# Side-chain replacements in a minibinder for a DUF2480 family protein

A surface made largely of loops, with hydrophobic side chains lying among charged ones, poses an awkward chemical problem. A partner has to shield the greasy groups from water without leaving charges or backbone amides stranded. The site on this DUF2480 family protein was such a surface, and the binder was an 87-residue miniprotein.

Target sequence: MDEIVNKVANSKLMVFDLEDYYPEENHVTSIDISQWLFGGFVLKESEFRDHLKNTDWSVYQDKYVALFCSEDAILPAWAFTLVTVHLVPYALKVVQGSKENAIIEWYQDVLNKLDYTDYFDKPLILKGCAKKQVPQEVYTIAIQKLIKVAKSVMFGEACSAVPLYKRK

Starting binder: GLSEKEVKRKLKKQIKKLNKEKARKIIEELGDDIYIGGEPGFPESEEERKELQKKNLKMLAEVMAEVFPELKEEIEEKKEEKLEELN

In silico complex, binder last:
Amino acid sequence: MDEIVNKVANSKLMVFDLEDYYPEENHVTSIDISQWLFGGFVLKESEFRDHLKNTDWSVYQDKYVALFCSEDAILPAWAFTLVTVHLVPYALKVVQGSKENAIIEWYQDVLNKLDYTDYFDKPLILKGCAKKQVPQEVYTIAIQKLIKVAKSVMFGEACSAVPLYKRK
Amino acid sequence: GLSEKEVKRKLKKQIKKLNKEKARKIIEELGDDIYIGGEPGFPESEEERKELQKKNLKMLAEVMAEVFPELKEEIEEKKEEKLEELN
Repeated sequence: MDEIVNKVANSKLMVFDLEDYYPEENHVTSIDISQWLFGGFVLKESEFRDHLKNTDWSVYQDKYVALFCSEDAILPAWAFTLVTVHLVPYALKVVQGSKENAIIEWYQDVLNKLDYTDYFDKPLILKGCAKKQVPQEVYTIAIQKLIKVAKSVMFGEACSAVPLYKRK
Repeated sequence: GLSEKEVKRKLKKQIKKLNKEKARKIIEELGDDIYIGGEPGFPESEEERKELQKKNLKMLAEVMAEVFPELKEEIEEKKEEKLEELN
């Protein structure tokens, strides 16, 4: 709607702001499975299974959930798998790694679904560092999408932008 | 797989973070279903599962006694009790 206001507005650099897609605070969370380890570093199967049985998994409804272990423990291969089994009925996605890894997965899903036609043959500024800590990997993901449609892409703000790409 | 030596090193690092009160609690709750790393895969029989559990229990007890020599006798008693249950 605003893009049809006047020709001057249509000649401006277009901004692709990654912060516009940053997940809401309650949409991405993490679980440190060390909370279910004996002494914080040893897995006792019976206790581990009891912890999982007594956990309210519905709190993870519609969330991206990162699973990690903060302790330097060597776990059986099935530990993270069993936790994931309990999450599948509720979570939108389970990621083995940090909360940052889950945020990256969120961006990958969002950026894969976006319609980029409004950016066709436009000069773009790719930004995202103003208020939210957008993971650096998200810029790497975004640029691969943007160079397929944009005429040029710069990094940062209009007055201090770093040139990245120009077609031809 | 990590080697037995590397598994013991990681266990020792974690056990050194404990105070005596926490160490006694772990000793009292020693069980026969412990996973501490270095597992060669999935046991294919009940006998293999029991041998893995015995190995893990012995390794944990060994490292606990190294860090808390004043608790060595208590650790040994609990270890032997649990090993007997596995037979």

All structures and effects on binding came from a model's predictions, and none was measured. Each trial was compared with the template, the best design up to that point. The first template was the starting binder, which could not be placed on the target with confidence.

## Trial 1: L2S+D33Y

The predicted effect of L2S+D33Y on binding was detrimental. One binder loop position lost a hydrophobic side chain, and another traded an acid for an aromatic ring. Neither design had a reliable pose, so contacts could not explain the decline. The pair was dropped.

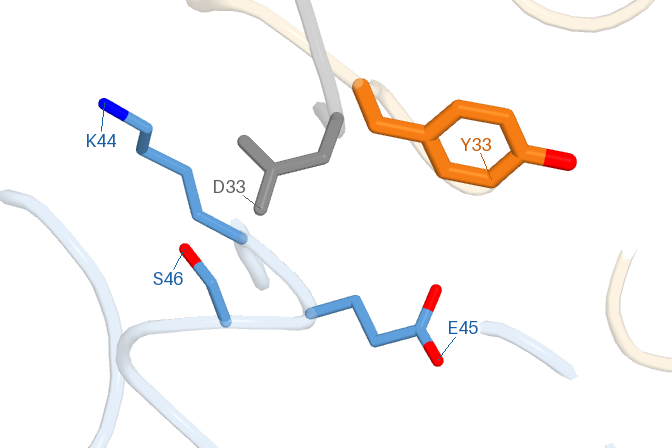
D33Y near target K44, E45 and S46, with the old side chain in gray, the new one in orange and target residues in blue. Throughout, dashed lines are the polar contacts of just the one model drawn; the text goes by what most predictions agree on, which may be fewer bonds.

## Trial 2: N19S

In the model, N19S seemed to leave affinity about where it was. A small polar loop residue became a smaller one, and the binder's placement remained uncertain. The template kept N19.

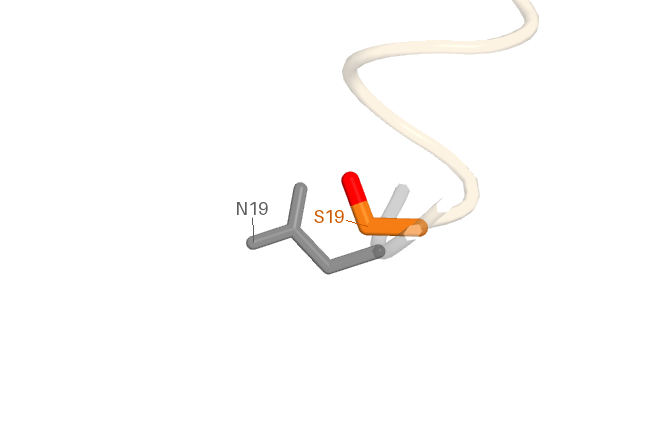
N19S, with no target residue close enough to be drawn.

## Trial 3: L2M

There was reason to expect that L2M made binding neither stronger nor weaker. Methionine preserved the hydrophobic character of this loop position near the binder's N-terminus, but no dependable pose emerged. L2 stayed.

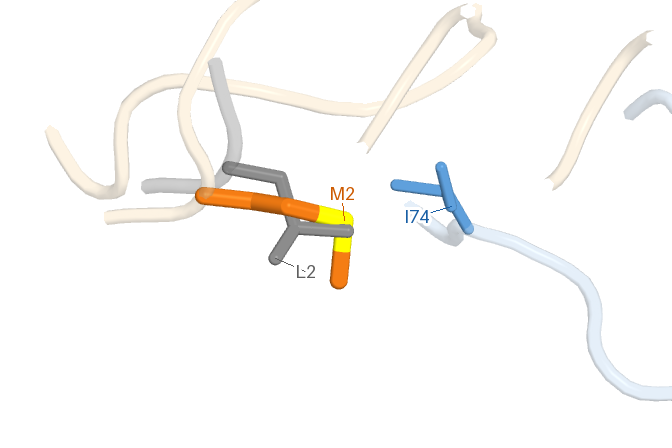
L2M beside target I74.

## Trial 4: L60F

The computed effect of L60F on binding was favorable. The binder now settled into a confident pose, with F60, in its third helix, just grazing target F41 and V42. A larger, aromatic side chain plausibly suited these hydrophobic neighbors, although such light contact hardly explained the whole change. The variant became the template.

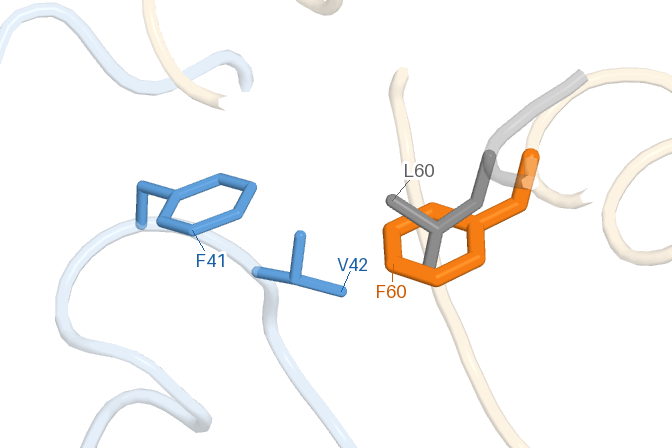
L60F with target F41 and V42.

## Trial 5: F60N

F60N appeared to lower the predicted affinity. The light contact with target F41 and V42 gave way to an uncertain pose. Since both leucine and the small, polar asparagine left the binder unplaced, aromatic bulk was probably what helped here. F60 was retained.

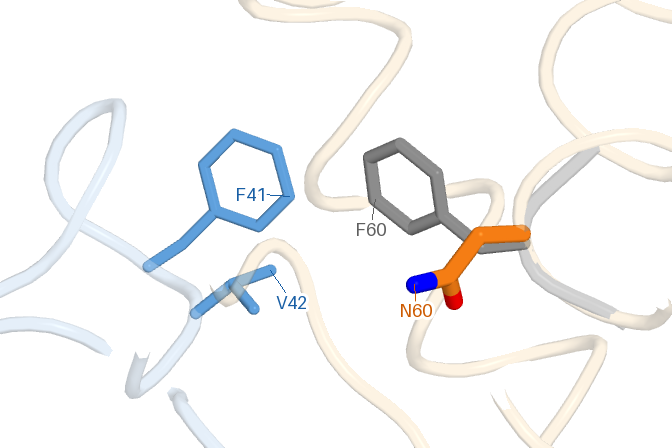
F60N laid onto the earlier design's pose, with target F41 and V42.

## Trial 6: I34V+E39D

I34V+E39D was expected to weaken binding. Binder I34, in a loop, had packed against target V42 and K44, while binder E39, also in a loop, had no persistent contact. With both shortened, the pose became unreliable. Reduced packing at position 34 was a plausible cause, but the replacements were not separated, and neither was kept.

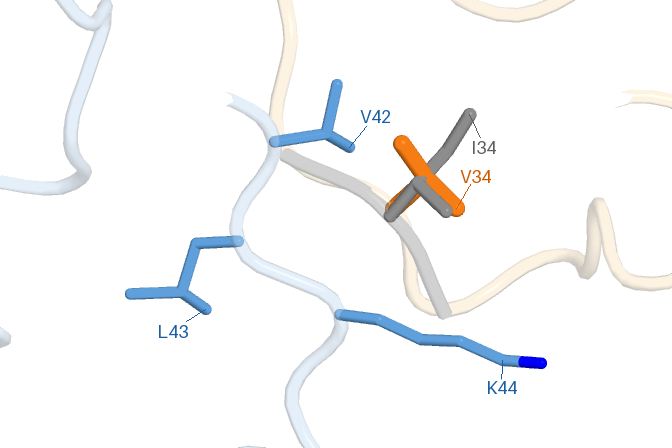
I34V with target V42, L43 and K44.

## Trial 7: Y35W

The modelled effect of Y35W was favorable. In this binder loop, tyrosine had made a backbone-to-backbone hydrogen bond with target L43 and rested against L43, P76 and W78. Tryptophan kept all of that and added a hydrogen bond to target E45.

Nearby, binder I34 moved from target V42 to F38, F60 packed properly against target F41, and binder F42 lost touch with target W78. The gain could have come from the new bond or from this reseating. W35 entered the template.

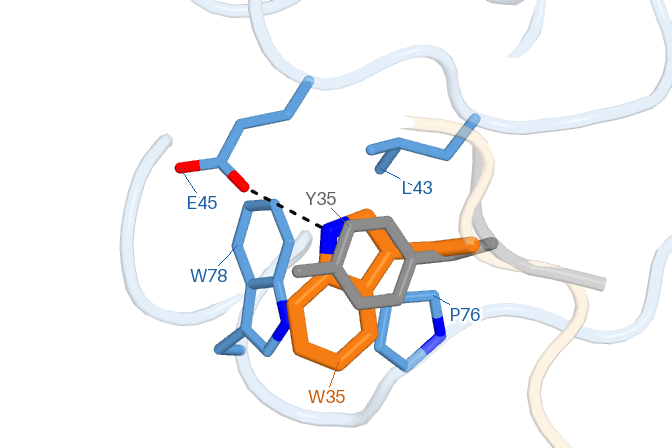
Y35W with target L43, E45, P76 and W78.

## Trial 8: K10R+I26F

K10R+I26F seemed to leave the computed affinity lower. In the binder's first helix, arginine reproduced lysine's salt bridge with target D72 and its packing on I74. In the second helix, F26 added target F41 to the F38 and G39 contacts of isoleucine.

However, binder F60 lost F41, D33 lost its packing on target E45, and I34 slipped from target F38 back to V42. The bulky ring may have crowded its neighbors, though it was not tested alone. The template was unchanged.

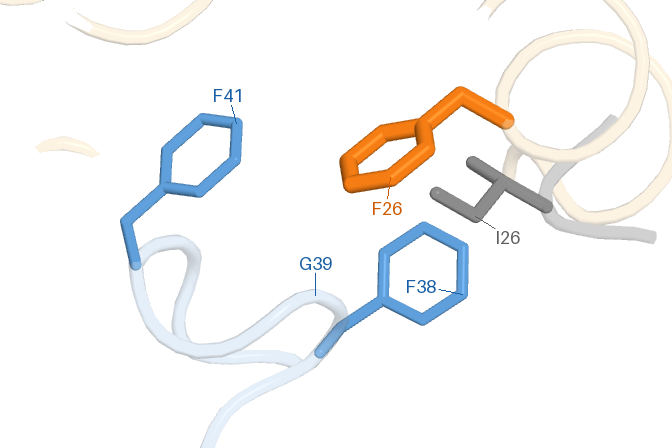
I26F with target F38, G39 and F41.

## Trial 9: K10R+K82I

There was reason to expect stronger binding from K10R+K82I. R10 again matched lysine's contacts with target D72 and I74, and position 82, in the binder's fourth helix, had no steady target contact as either residue. Elsewhere, binder D33 gained a salt bridge with target K44, while E29 lost a backbone hydrogen bond to it.

Contacts at the replaced positions did not explain the gain, and neither replacement could be credited alone. Both were carried forward, which made I26F the likelier liability in trial 8.

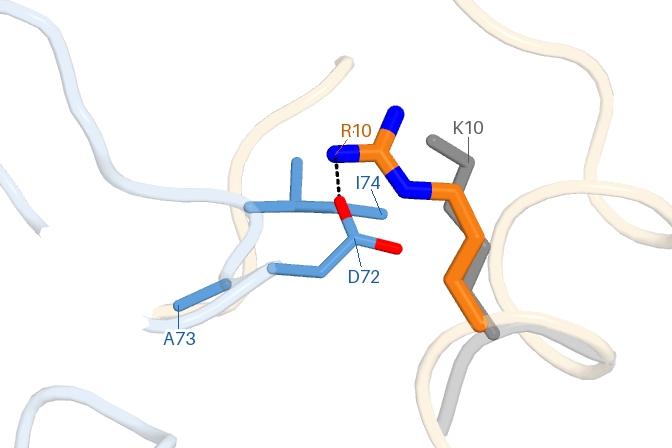
K10R with target D72, A73 and I74.

## Trial 10: N19S

The predicted effect of N19S on this template was neutral. Neither asparagine nor serine made lasting contact with the target, which suggested that this loop position contributed little to the interface. N19 stayed.

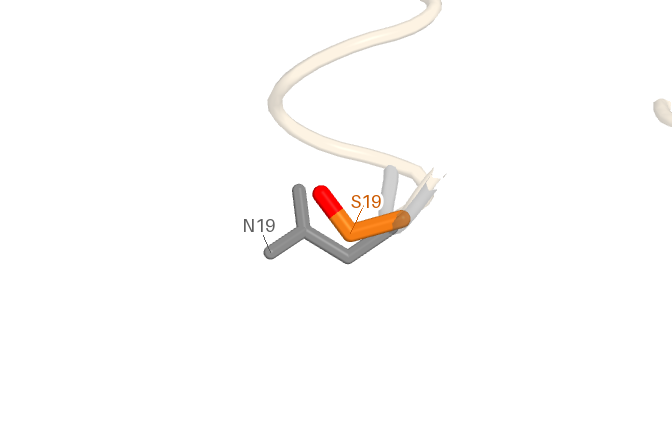
N19S, with no target residue near enough to appear.

## Trial 11: E29D+W35I

E29D+W35I appeared to leave modelled affinity roughly unchanged. The shorter acid in the binder's second helix still lay against target F38. I35 kept the backbone bond to target L43 and the packing on L43, P76 and W78, and it packed against E45 instead of hydrogen bonding to it.

Unless E29D compensated, that hydrogen bond was dispensable, and a good hydrophobic fit may have mattered more. The template kept E29 and W35.

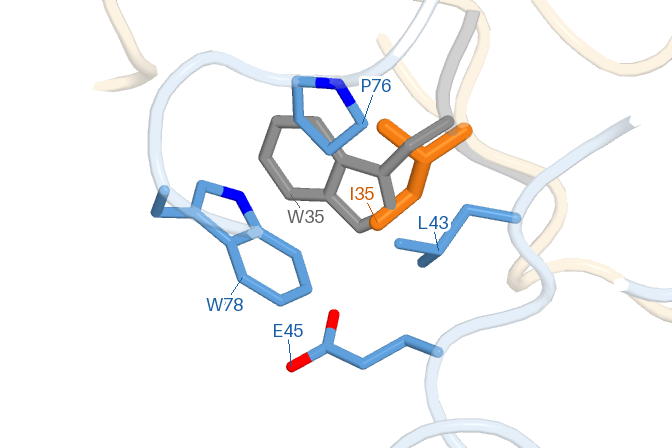
W35I with target L43, E45, P76 and W78.

## Trial 12: I26L

I26L was expected to make binding neither stronger nor weaker. In this template, binder I26 already reached target F38, G39 and F41, and leucine covered the same three residues. The patch seemed to accept either aliphatic isomer, and the replacement was not adopted.

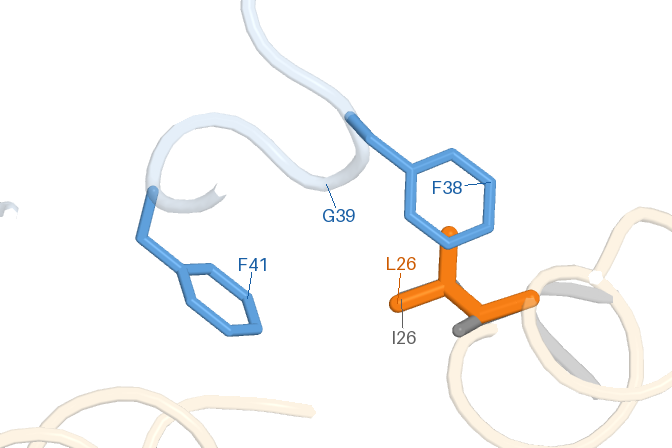
I26L with target F38, G39 and F41.

## Trial 13: R10N

The computed effect of R10N was neutral. The salt bridge with target D72 was replaced by a hydrogen bond to that residue's backbone, while packing on I74 persisted. A positive charge at binder position 10 therefore appeared optional. R10 remained.

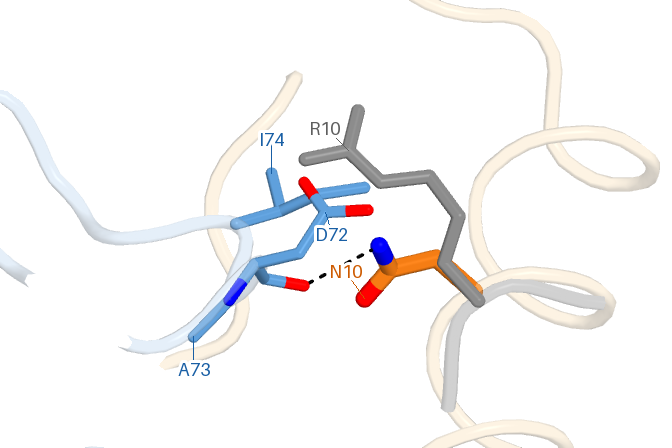
R10N with target D72, A73 and I74.

## Trial 14: L18I

L18I seemed to leave predicted affinity where it was. Both side chains packed on target F41 from a binder loop, as suited two hydrophobes of equal size. Binder K22 gained packing on target G39 and a hydrogen bond to its backbone, with no evident benefit. L18 was kept.

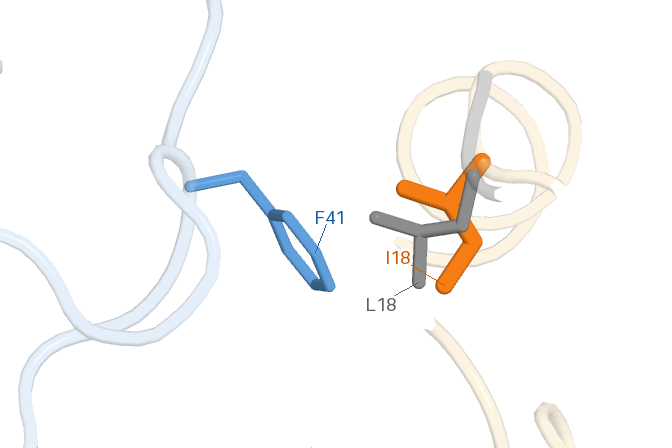
L18I beside target F41.

## Trial 15: R10M

The model gave reason to expect similar binding with R10M. Methionine kept the packing on target I74 but could not form a salt bridge, and binder K13 took over the pairing with target D72. Every residue tried at position 10 touched I74, so that contact may have been its more consistent role. The template kept R10.

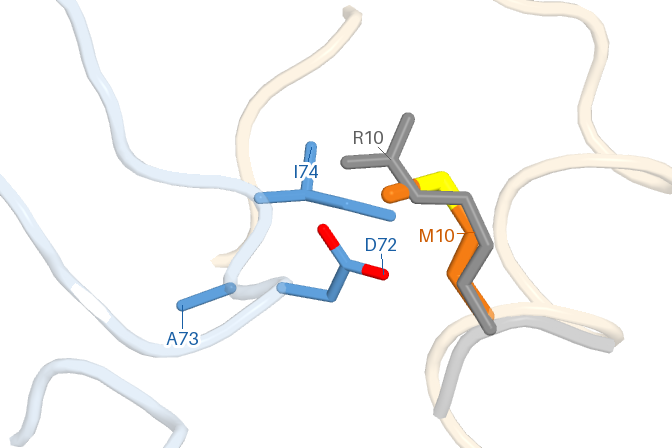
R10M with target D72, A73 and I74.

## Trial 16: I26L+I34L

The predicted effect of I26L+I34L was favorable. Each leucine kept its predecessor's partners: target F38, G39 and F41 for L26, and target F38 and K44 for L34. The new contacts came from binder L30 and F60, both of which now packed on target F38.

I26L alone had been neutral on the same template, which pointed to I34L, by itself or in concert with L26. Moving the side-chain branch away from the backbone may have let the binder close more snugly around the F38 ring. Both replacements joined the template.

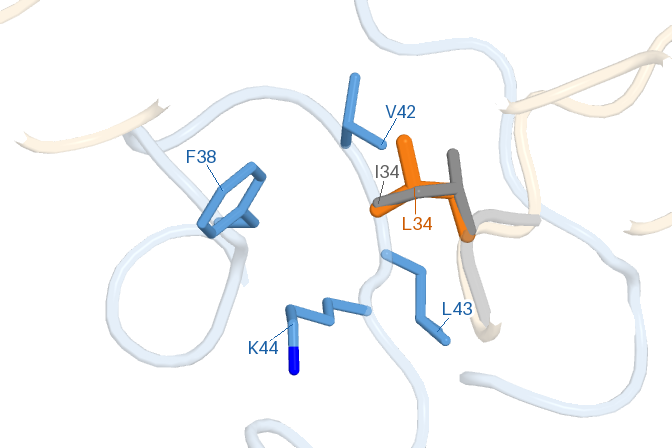
I34L with target F38, V42, L43 and K44.

## Trial 17: I36L+G38D

I36L+G38D appeared to leave computed affinity much the same. Binder L36 packed on target V42 as isoleucine had. In the same loop, binder G38 had only brushed target I74, and aspartate brushed both I74 and L75, hydrophobic residues that offered no partner for its charge. Binder F60 lost its packing on target F41. The pair was set aside.

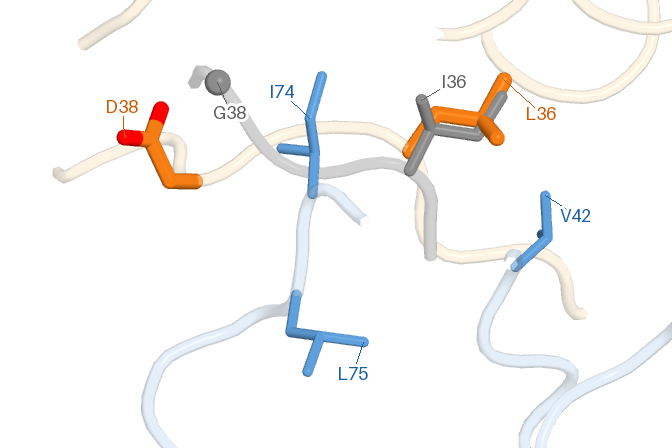
I36L+G38D with target V42, I74 and L75.

## Trial 18: V7I+L30M

There was reason to expect that V7I+L30M neither strengthened nor weakened binding. In the binder's first helix, I7 met target I74 as valine had, and in a loop, M30 preserved leucine's contact with target F38. Both positions seemed tolerant of modest changes in hydrophobic shape. Neither replacement was kept.

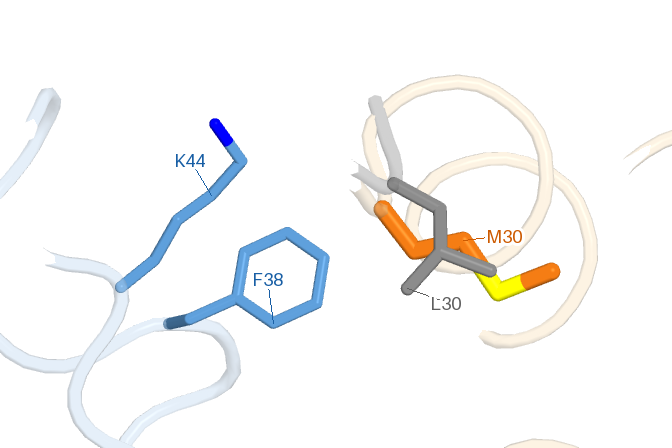
L30M with target F38 and K44.

## The resulting design

The best design was the template from trial 16, carrying K10R+I26L+I34L+Y35W+L60F+K82I. Its interface was modelled with confidence, and its predicted binding was far better than that of the starting binder.

Final binder: GLSEKEVKRRLKKQIKKLNKEKARKLIEELGDDLWIGGEPGFPESEEERKELQKKNLKMFAEVMAEVFPELKEEIEEKKEEILEELN

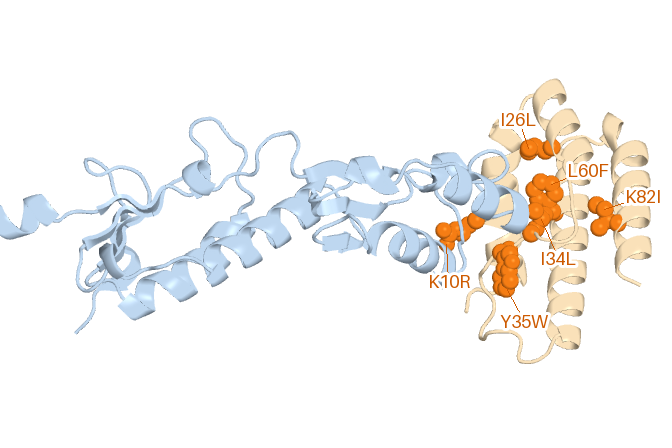
The whole final complex, with the target in pale blue, the binder in pale orange and side chains that differ from the start as orange spheres.

## What the target wanted from a binder

The predictions favored a hydrophobic enclosure around target F38 and F41. Binder L26 and F60 touched both rings, L30 and L34 covered F38, and L11, Q14, I15 and L18 lined F41. Phenylalanine was the best residue tried at position 60, aliphatic side chains suited position 26, and leucine was preferred at 34 alongside L26.

A second anchor was binder loop 33–36, lying along target residues 42–46. D33 paired with target K44 and hydrogen bonded to S46 and the E45 backbone, while I36 covered V42. Position 35 bonded to the L43 backbone and called for a sizeable hydrophobe against L43, P76 and W78. Tryptophan was favored over tyrosine, and isoleucine appeared tolerated.

The remaining contacts looked more forgiving where tested. Binder L2, V7 and R10 covered target I74, and position 10 accepted charged, polar or nonpolar residues. Binder K17 and R49 formed salt bridges with target E71 and E45, respectively, while binder E29 sat near the like-charged target E47. The value of those three pairings was not isolated.

The predictions argued most directly against a small polar residue at position 60. They also cautioned against an aromatic ring at 26, shortening at 34 and tyrosine in place of D33, although each of those was tried only together with a second replacement.